Researcher: This site on a bacterial PaaI family thioesterase mixes aromatic and aliphatic side chains with charged groups and exposed backbone. How does a small helical binder cover the greasy parts while satisfying the polar ones?

The target sequence is: MRSFPKNGEVVAEWKPQKKYEAYAGALNGGIIGTLLDCHCNWTATYHLMKHAKADRPPCTVTAEYDVKFLRPASTSDSVFLSAKVVDLTDNRATVEGTLSAGGKVCATFRGTFVAVKEGHPAYHRW

The starting minibinder, 63 residues long, is: SFLEIQMEIMKDMMKSMLEMLEELLEDSDDEDDAEEIKMMMKFMKEFFKQPMQELEQLMKMEH

The two are predicted to dock like this:
């Protein structure tokens, strides 16, 4: 089942390793946060690049984000990440994402990413 | 260390996404869809380039 790209949604499958467990069978919450941040940031910058019709990724900063941990994510199967841009301007993208395991949503993400220019204190070159 | 874990996760995500995009490209019958997939593959490689280099530099400073 692959619906990519669809309505700005980006889906990824990630296979957990034992070293990323908080306790036996459960993925570490910090790792969950890293996965969601990385996937949603990727989704935001891709769509900002397309919107601007640029040929390289913009440098972005996270203006705000919220992660909710709903239930433990089992490490017995693959973890699925989904991200969808829910608001997009010339320099701003708001992304909603989920991390799922065993057919259940285990954590949610909502964040706003802002493209910055050279000279901005938070500027990074990608 | 934590930095090594972050780098490994980023590499795993990039690899997984590129593999998925390659499969979608092989299955694509629409020229516009194929071109979009190729653009995403190029973007993925560029998106991870700078963060990976910065993490490698920080890992050297830890030693």
């Amino acid at each position: 089942m692959r619906s990519f790209p669809k309505n700005g949604e980006v889906v990824a499958e990630w296979k957990p390793q034992k070293k990323y467990e908080a306790y036996a069978g459960a993925l570490n919450g910090g790792i969950i946060g890293t996965l969601l941040d990385c996937h949603c940031n990727w989704t935001a910058t891709y769509h900002l690049m397309k919107h601007a019709k640029a040929d390289r990724p913009p440098c972005t900063v996270t203006a705000e984000y919220d992660v909710k941990f709903l239930r433990p994510a089992s490490t017995s199967d693959s973890v699925f990440l989904s991200a969808k841009v829910v608001d997009l301007t010339d320099n701003r993208a708001t992304v909603e994402g989920t991390l799922s395991a065993g057919g259940k949503v285990c954590a949610t993400f909502r964040g706003t990413f802002v493209a910055v220019k050279e000279g901005h204190p938070a500027y990074h070159r990608w | 260390s934590f930095l090594e874990i972050q780098m490994e996760i980023m590499k795993d995500m990039m690899k997984s996404m590129l593999e998925m995009l390659e499969e979608l490209l092989e299955d694509s019958d629409d020229e516009d869809d194929a071109e979009e997939i190729k653009m995403m593959m190029k973007f993925m490689k560029e998106f991870f380039k700078q963060p990976m280099q910065e993490l490698e530099q920080l890992m050297k400073m830890e030693h």

Modeller: All structures and outcomes here are computational predictions, with no experimental measurements behind them. At the start, the binder's first helix lays Ile9 and Met13 against target Leu35 and its neighbours. Its second helix gathers Met40, Phe43, Met44, Phe47 and Phe48 around target Trp42. Each trial makes substitutions in the working design, the best so far, and is compared with it.

Researcher: How does predicted affinity change with P51K?

Modeller: It rises, and Lys51 enters the working design. In this second-helix position, proline rests against target Trp126, whereas lysine just grazes target Asn41 and Thr60. Binder Gln50 and Glu54 also pick up target His124. Proline lacks a backbone NH and strains helices, so its removal may matter more than the added charge.

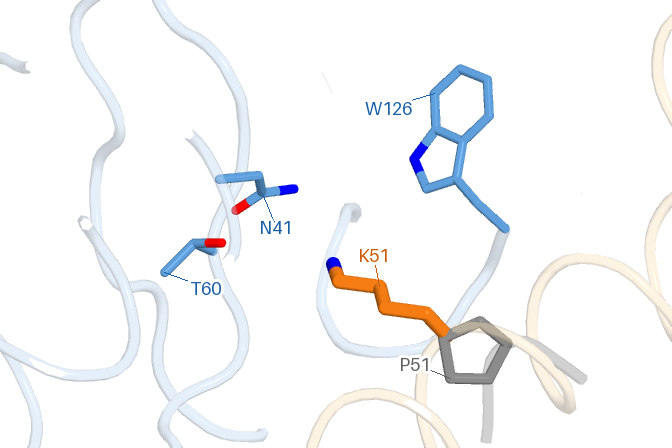
P51K with target Asn41, Thr60 and Trp126; in close-ups, old side chains are gray, new ones orange and target residues blue. Here and below, any dashes link polar atoms that lie close in one sampled model; the description keeps to bonds found in a majority of the models.

Researcher: Is E46Q predicted to enhance binding?

Modeller: No, predicted binding is unaltered, so Glu46 stays. Acid and amide both lie against the target's loop residue Pro57, a contact that needs no charge.

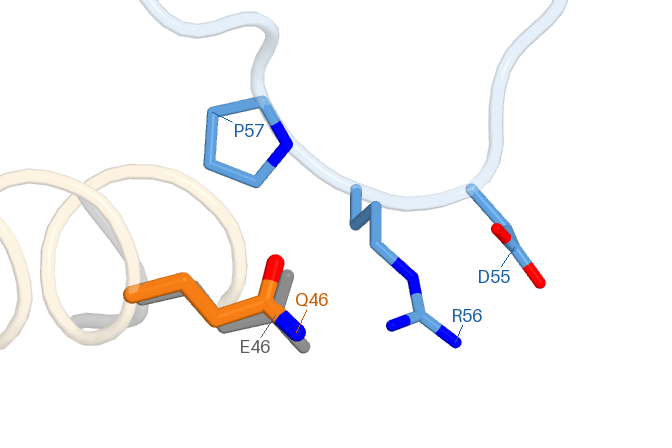
E46Q beside target Asp55, Arg56 and Pro57.

Researcher: How does K51E with L55M fare against the working design?

Modeller: About equally in the prediction, and neither is kept. Glu51 gives up lysine's faint contacts, and binder position 55 has no lasting partner with either side chain. Tolerance of the charge reversal fits the idea that losing proline was what helped.

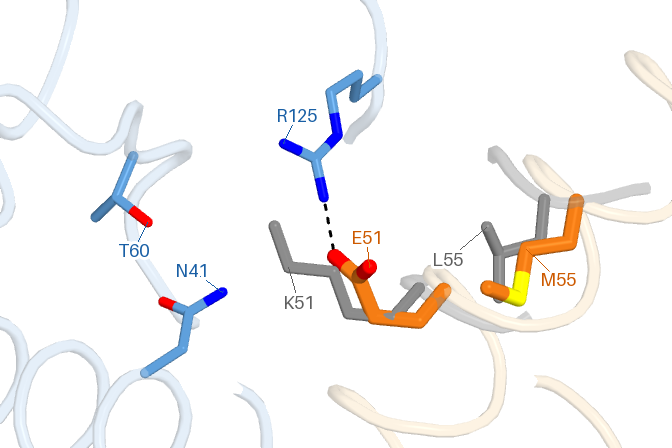
K51E and L55M with target Asn41, Thr60 and Arg125.

Researcher: Can Q50M be regarded as beneficial?

Modeller: No, it is inconsequential in the model and is dropped. Binder Gln50 leans on target His124, while methionine only brushes target Pro57. Binder Glu54 also loses its hydrogen bond to His124, suggesting that the histidine contributes little.

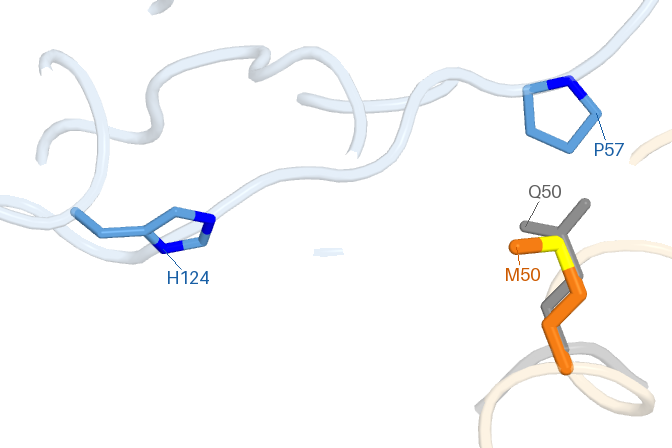
Q50M near target Pro57 and His124.

Researcher: Is E54D beneficial, detrimental or neutral?

Modeller: Neutral, as computed, so Glu54 remains. The shorter acid trades the hydrogen bond to target His124 for contact with target Trp126, and binder Gln50 leaves His124 too. Contacts with the target's tail appear interchangeable.

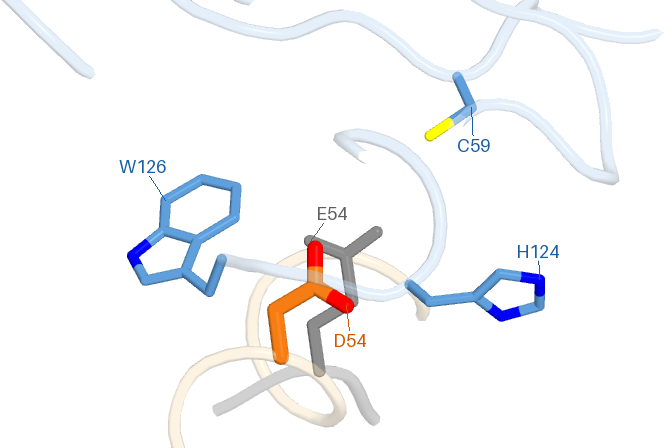
E54D with target Cys59, His124 and Trp126.

Researcher: With M13K and Q50N, is the binder expected to hold on as well?

Modeller: Yes, just as well in the model, and the working design stands. Binder Met13 touches target Leu35, Cys38 and His39. Lysine, a greasy stem with a polar tip, swaps Leu35 for target Leu81 and hydrogen-bonds to His39. Asn50 loses target His124, while binder Glu46 gains a salt bridge to target Arg56. Gains and losses may cancel.

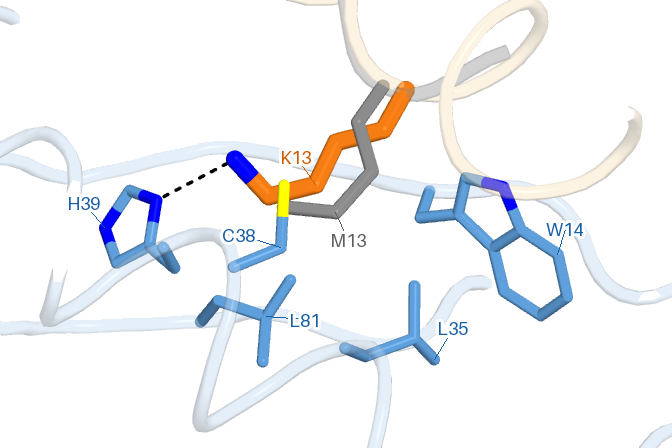
M13K among target Trp14, Leu35, Cys38, His39 and Leu81.

Researcher: What happens to predicted affinity with D27R and E36G?

Modeller: It holds steady, and both are left behind. Binder position 27, late in the first helix, makes no persistent contact before or after. In the second helix, glycine removes Glu36's contact with target Phe4 and its salt bridge to target Lys50. The contacts do not explain why this pair absorbs that loss.

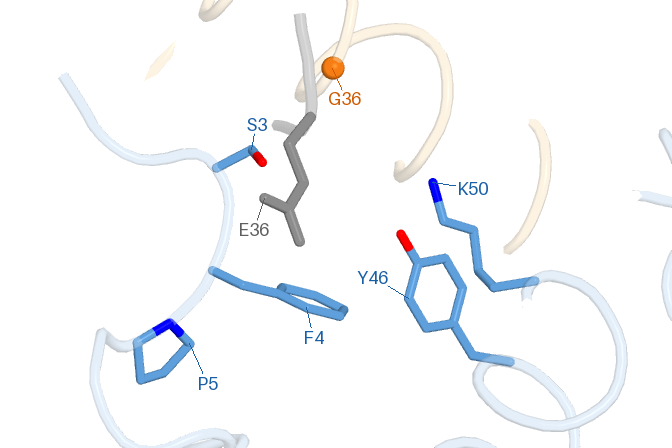
E36G near target Phe4, Tyr46 and Lys50.

Researcher: Do F47N and K51E together enhance predicted binding?

Modeller: No, it is unchanged, so neither is adopted. Binder Phe47 covers target Asn41, Trp42 and Thr45, whereas asparagine touches Pro57 instead and Glu51 finds no partner. New contacts, from binder Met13 to target Trp14 and binder Met39 to target Tyr46, might offset the missing ring.

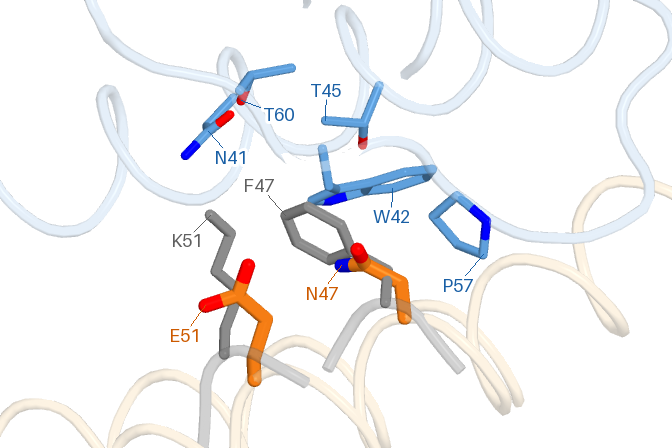
F47N and K51E with target Asn41, Trp42, Thr45, Pro57 and Thr60.

Researcher: How does the variant carrying F43W and M44F compare?

Modeller: It is predicted to fare about equally and is set aside. The larger Trp43 keeps target Trp42, Met49 and Pro57 but exchanges Thr45 and Tyr46 for the loop's Asp55 and Arg56. Phe44 meets Trp42 as methionine does, while binder Met17 loses that ring. Extra bulk seems merely to redistribute the packing.

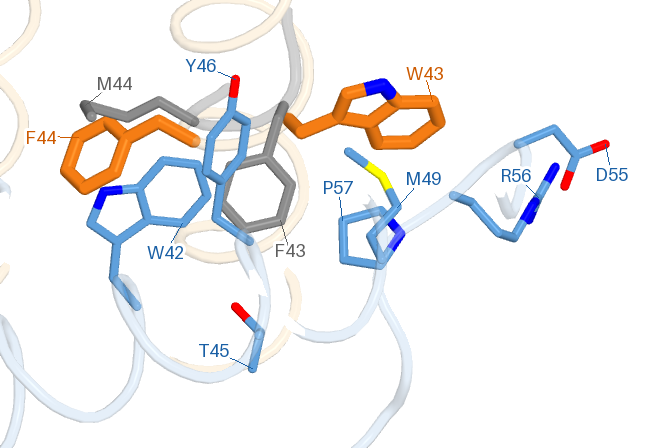
F43W and M44F around target Trp42, Thr45, Tyr46, Met49 and Pro57.

Researcher: Is E23Q beneficial for predicted engagement of the target?

Modeller: No, it makes little difference, and Glu23 stays. Neutralising this first-helix acid removes its salt bridge to target Arg2. Ion pairs exposed to water often contribute little, which may apply here.

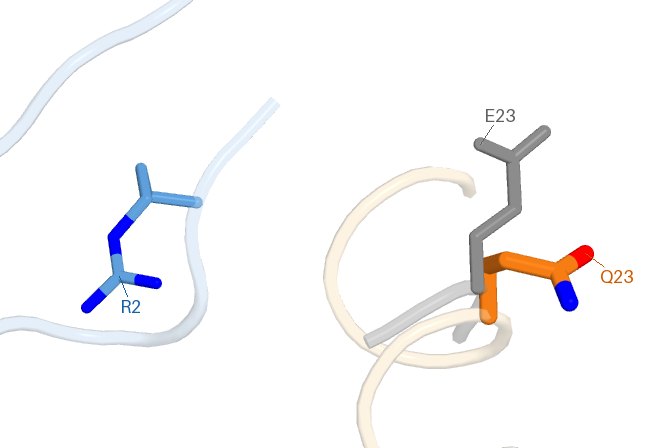
E23Q near target Arg2.

Researcher: Which label suits K42R with M44S?

Modeller: Beneficial, by a large predicted margin, and both join the working design. Binder position 42 makes no sustained contact as lysine or arginine. At position 44, methionine's packing against target Trp42 gives way to a serine hydrogen bond with that residue, and binder Met39 gains target Tyr46. A small polar partner may suit the already well-covered tryptophan, although the pair does not isolate serine's share.

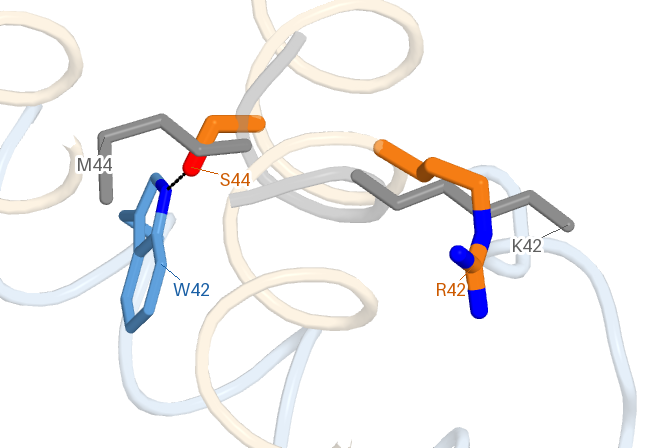
M44S and K42R with target Trp42.

Researcher: Does the variant with D12H and Q50S keep its modelled grip?

Modeller: Yes, about as well as before, and it is not retained. In the first helix, Asp12 touches target Trp14 and hydrogen-bonds to target Gln17. Histidine moves the bond to Trp14 and touches target Lys15, plausibly an even trade. Binder position 50 remains marginal, skimming target Trp126 instead of the Pro57 loop.

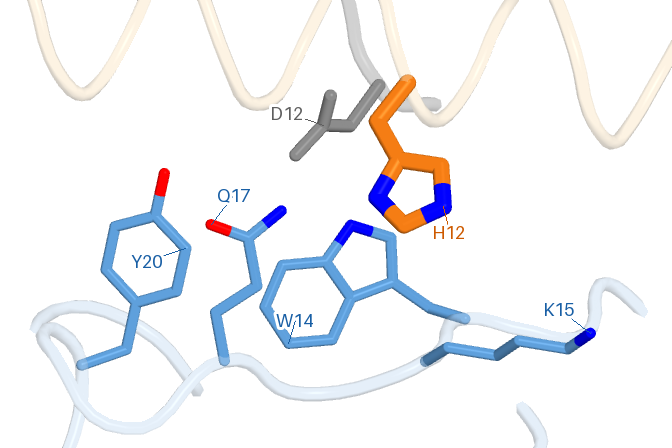
D12H among target Trp14, Lys15, Gln17 and Tyr20.

Researcher: How does predicted affinity respond to D12E with F48Y?

Modeller: It rises, and both are carried forward. Glu12 reaches one carbon farther than aspartate and hydrogen-bonds to both target Trp14 and Gln17. Tyr48 keeps the aromatic contact with target Trp42 but loses Cys38. Bridging those polar groups is a plausible source of the gain, though neither substitution is tested alone.

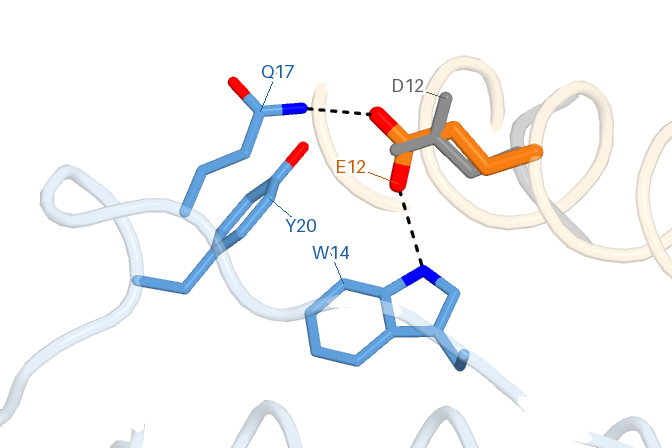
D12E with target Trp14, Gln17 and Tyr20.

Researcher: Is E36R with F47G predicted to enhance binding?

Modeller: No, it sharply reduces predicted binding and is discarded. In this working design, Glu36 touches target Phe4, hydrogen-bonds to Tyr46 and pairs with Lys50. Arginine, a poor charge match for that lysine, goes to target Met49, Lys53 and Ala54. Gly47 uncovers target Asn41, Trp42 and Thr45. The pose shifts and binder Glu12 loses target Gln17. Either substitution could contribute.

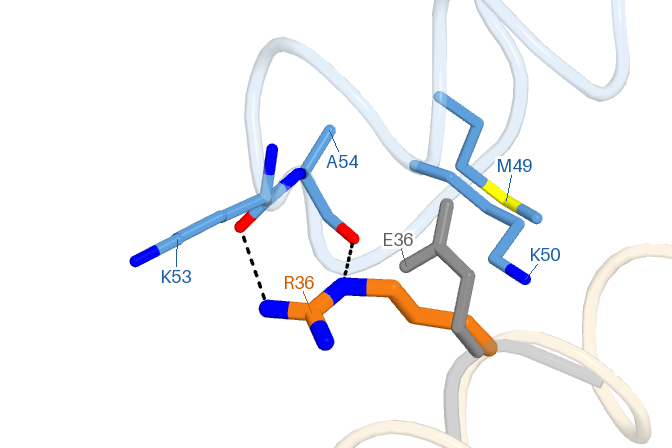
E36R near target Met49, Lys50, Lys53 and Ala54, with the old binder laid onto the new pose.

Researcher: How do Q50M and E54M fare together?

Modeller: About level with the working design in the prediction, so it stays. Met50 replaces a hydrogen bond to the backbone of target Pro57 with packing along Pro57, Pro58 and Cys59. Met54, like glutamate, makes only glancing contact near Cys59. More hydrophobic surface brings no evident reward at this edge.

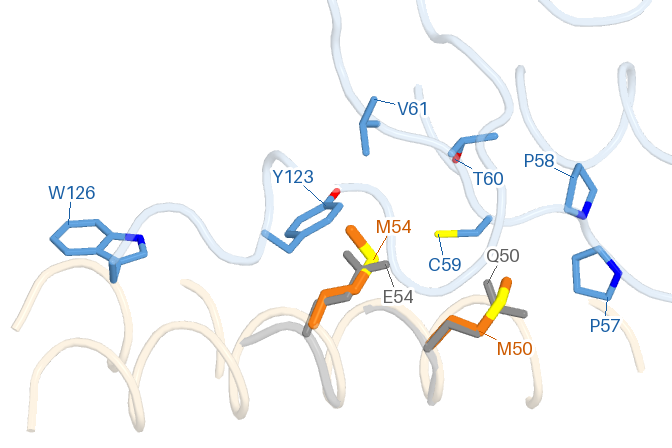
Q50M and E54M beside target Pro57, Pro58, Cys59, Thr60 and Val61.

Researcher: Can E46L be counted as beneficial?

Modeller: No, its computed effect is negligible, and it is not kept. Binder Glu46 now forms a salt bridge with target Arg56, which leucine gives up while still touching Pro57. As with glutamine, the charge appears optional.

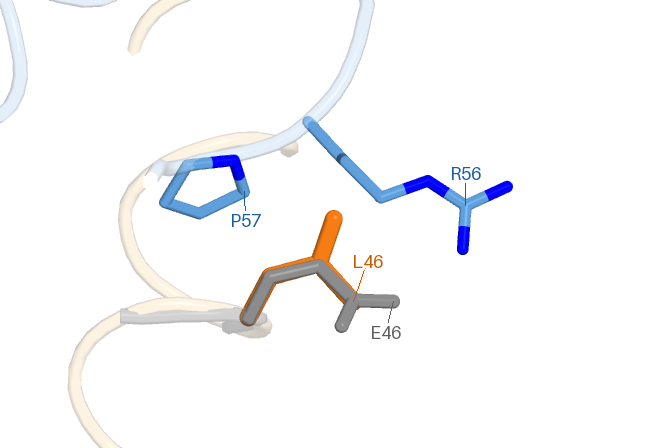
E46L beside target Arg56 and Pro57.

Researcher: What label would you give E36A with Y48T?

Modeller: Detrimental, and strongly so in the prediction, so both are rejected. Alanine abandons target Phe4, Tyr46 and Lys50, while threonine loses tyrosine's contact with target Trp42. Binder Ser16 also loses its backbone hydrogen bond to target Glu13. The cost cannot be divided between the substitutions.

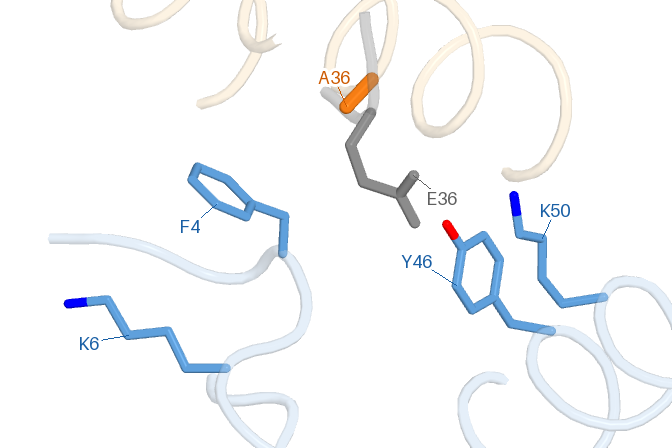
E36A near target Phe4, Lys6, Tyr46 and Lys50.

Researcher: Is the hold expected to last with I9L and M59I?

Modeller: Yes, it is modelled as just as good, and nothing is replaced. Leu9 keeps target Tyr20, Ile31 and Thr34, exchanging Leu35 for Trp14, so this patch seems to accept either aliphatic shape. Binder position 59, near the chain's end, has no stable contact either way.

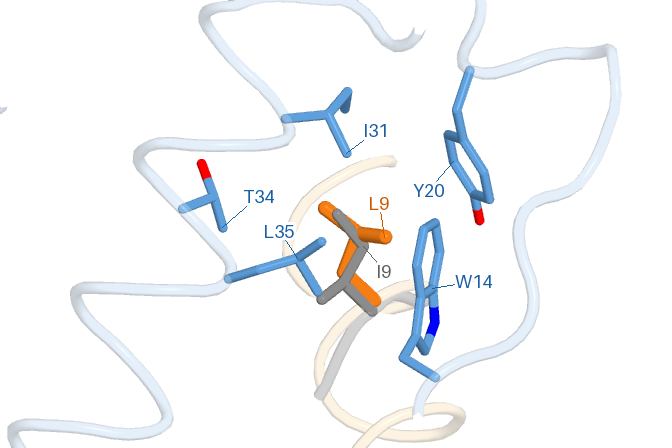
I9L among target Trp14, Tyr20, Ile31, Thr34 and Leu35.

Researcher: What does E36V do to predicted affinity?

Modeller: It falls steeply, so Glu36 stays. Valine touches target Met49 and Lys50 but cannot form the salt bridge or the hydrogen bond to Tyr46. The pose shifts, and binder Ile9, Glu12 and Met13 lose contacts. This lone substitution suggests that Glu36 helps position the present design. Yet glycine is tolerated earlier, alongside D27R and when that hydrogen bond is absent, so the dependence may vary with context.

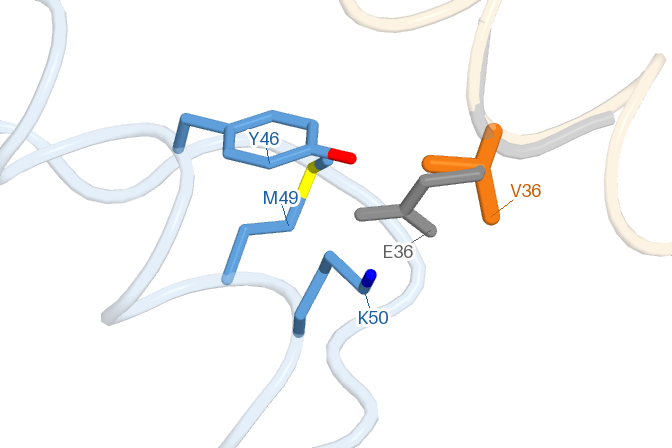
E36V near target Tyr46, Met49 and Lys50, with the old binder laid onto the new pose.

Researcher: Which design is best overall?

Modeller: The one carrying D12E, K42R, M44S, F48Y and P51K. It is predicted to bind far better than the start, with a confidently modelled interface in which Lys51 now hydrogen-bonds to target Thr60.

Its sequence is: SFLEIQMEIMKEMMKSMLEMLEELLEDSDDEDDAEEIKMMMRFSKEFYKQKMQELEQLMKMEH

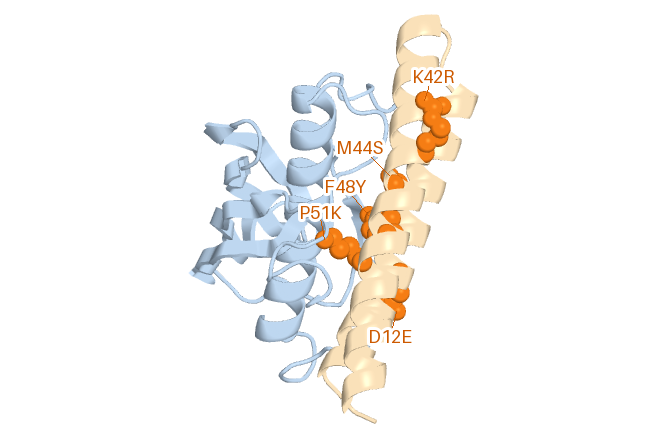
The final complex, with the target pale blue, the binder pale orange and side chains that differ from the start as orange spheres.

Researcher: What does this target want from a binder?

Modeller: The predictions favor hydrophobic coverage with well-placed polar partners. Binder Ile9 and Met13 cover the patch around target Leu35, although leucine at 9 and lysine at 13 are tolerated in pairs. Binder Met40, Phe43, Phe47 and Tyr48 surround target Trp42, with Ser44 supplying a hydrogen bond. Glutamate at binder position 12 bridges target Trp14 and Gln17, though the support for it, Ser44 and Tyr48 comes from paired substitutions.

The clearest preferences are to keep binder Glu36 facing target Tyr46 and Lys50, and to avoid proline at binder position 51. Replacing Glu36 with valine, or replacing it while stripping the ring from 47 or 48, is predicted to be costly. The charges at binder positions 23 and 46 appear dispensable, and extra bulk at 43 and 44 or greasier side chains at 50 and 54 bring no predicted gain.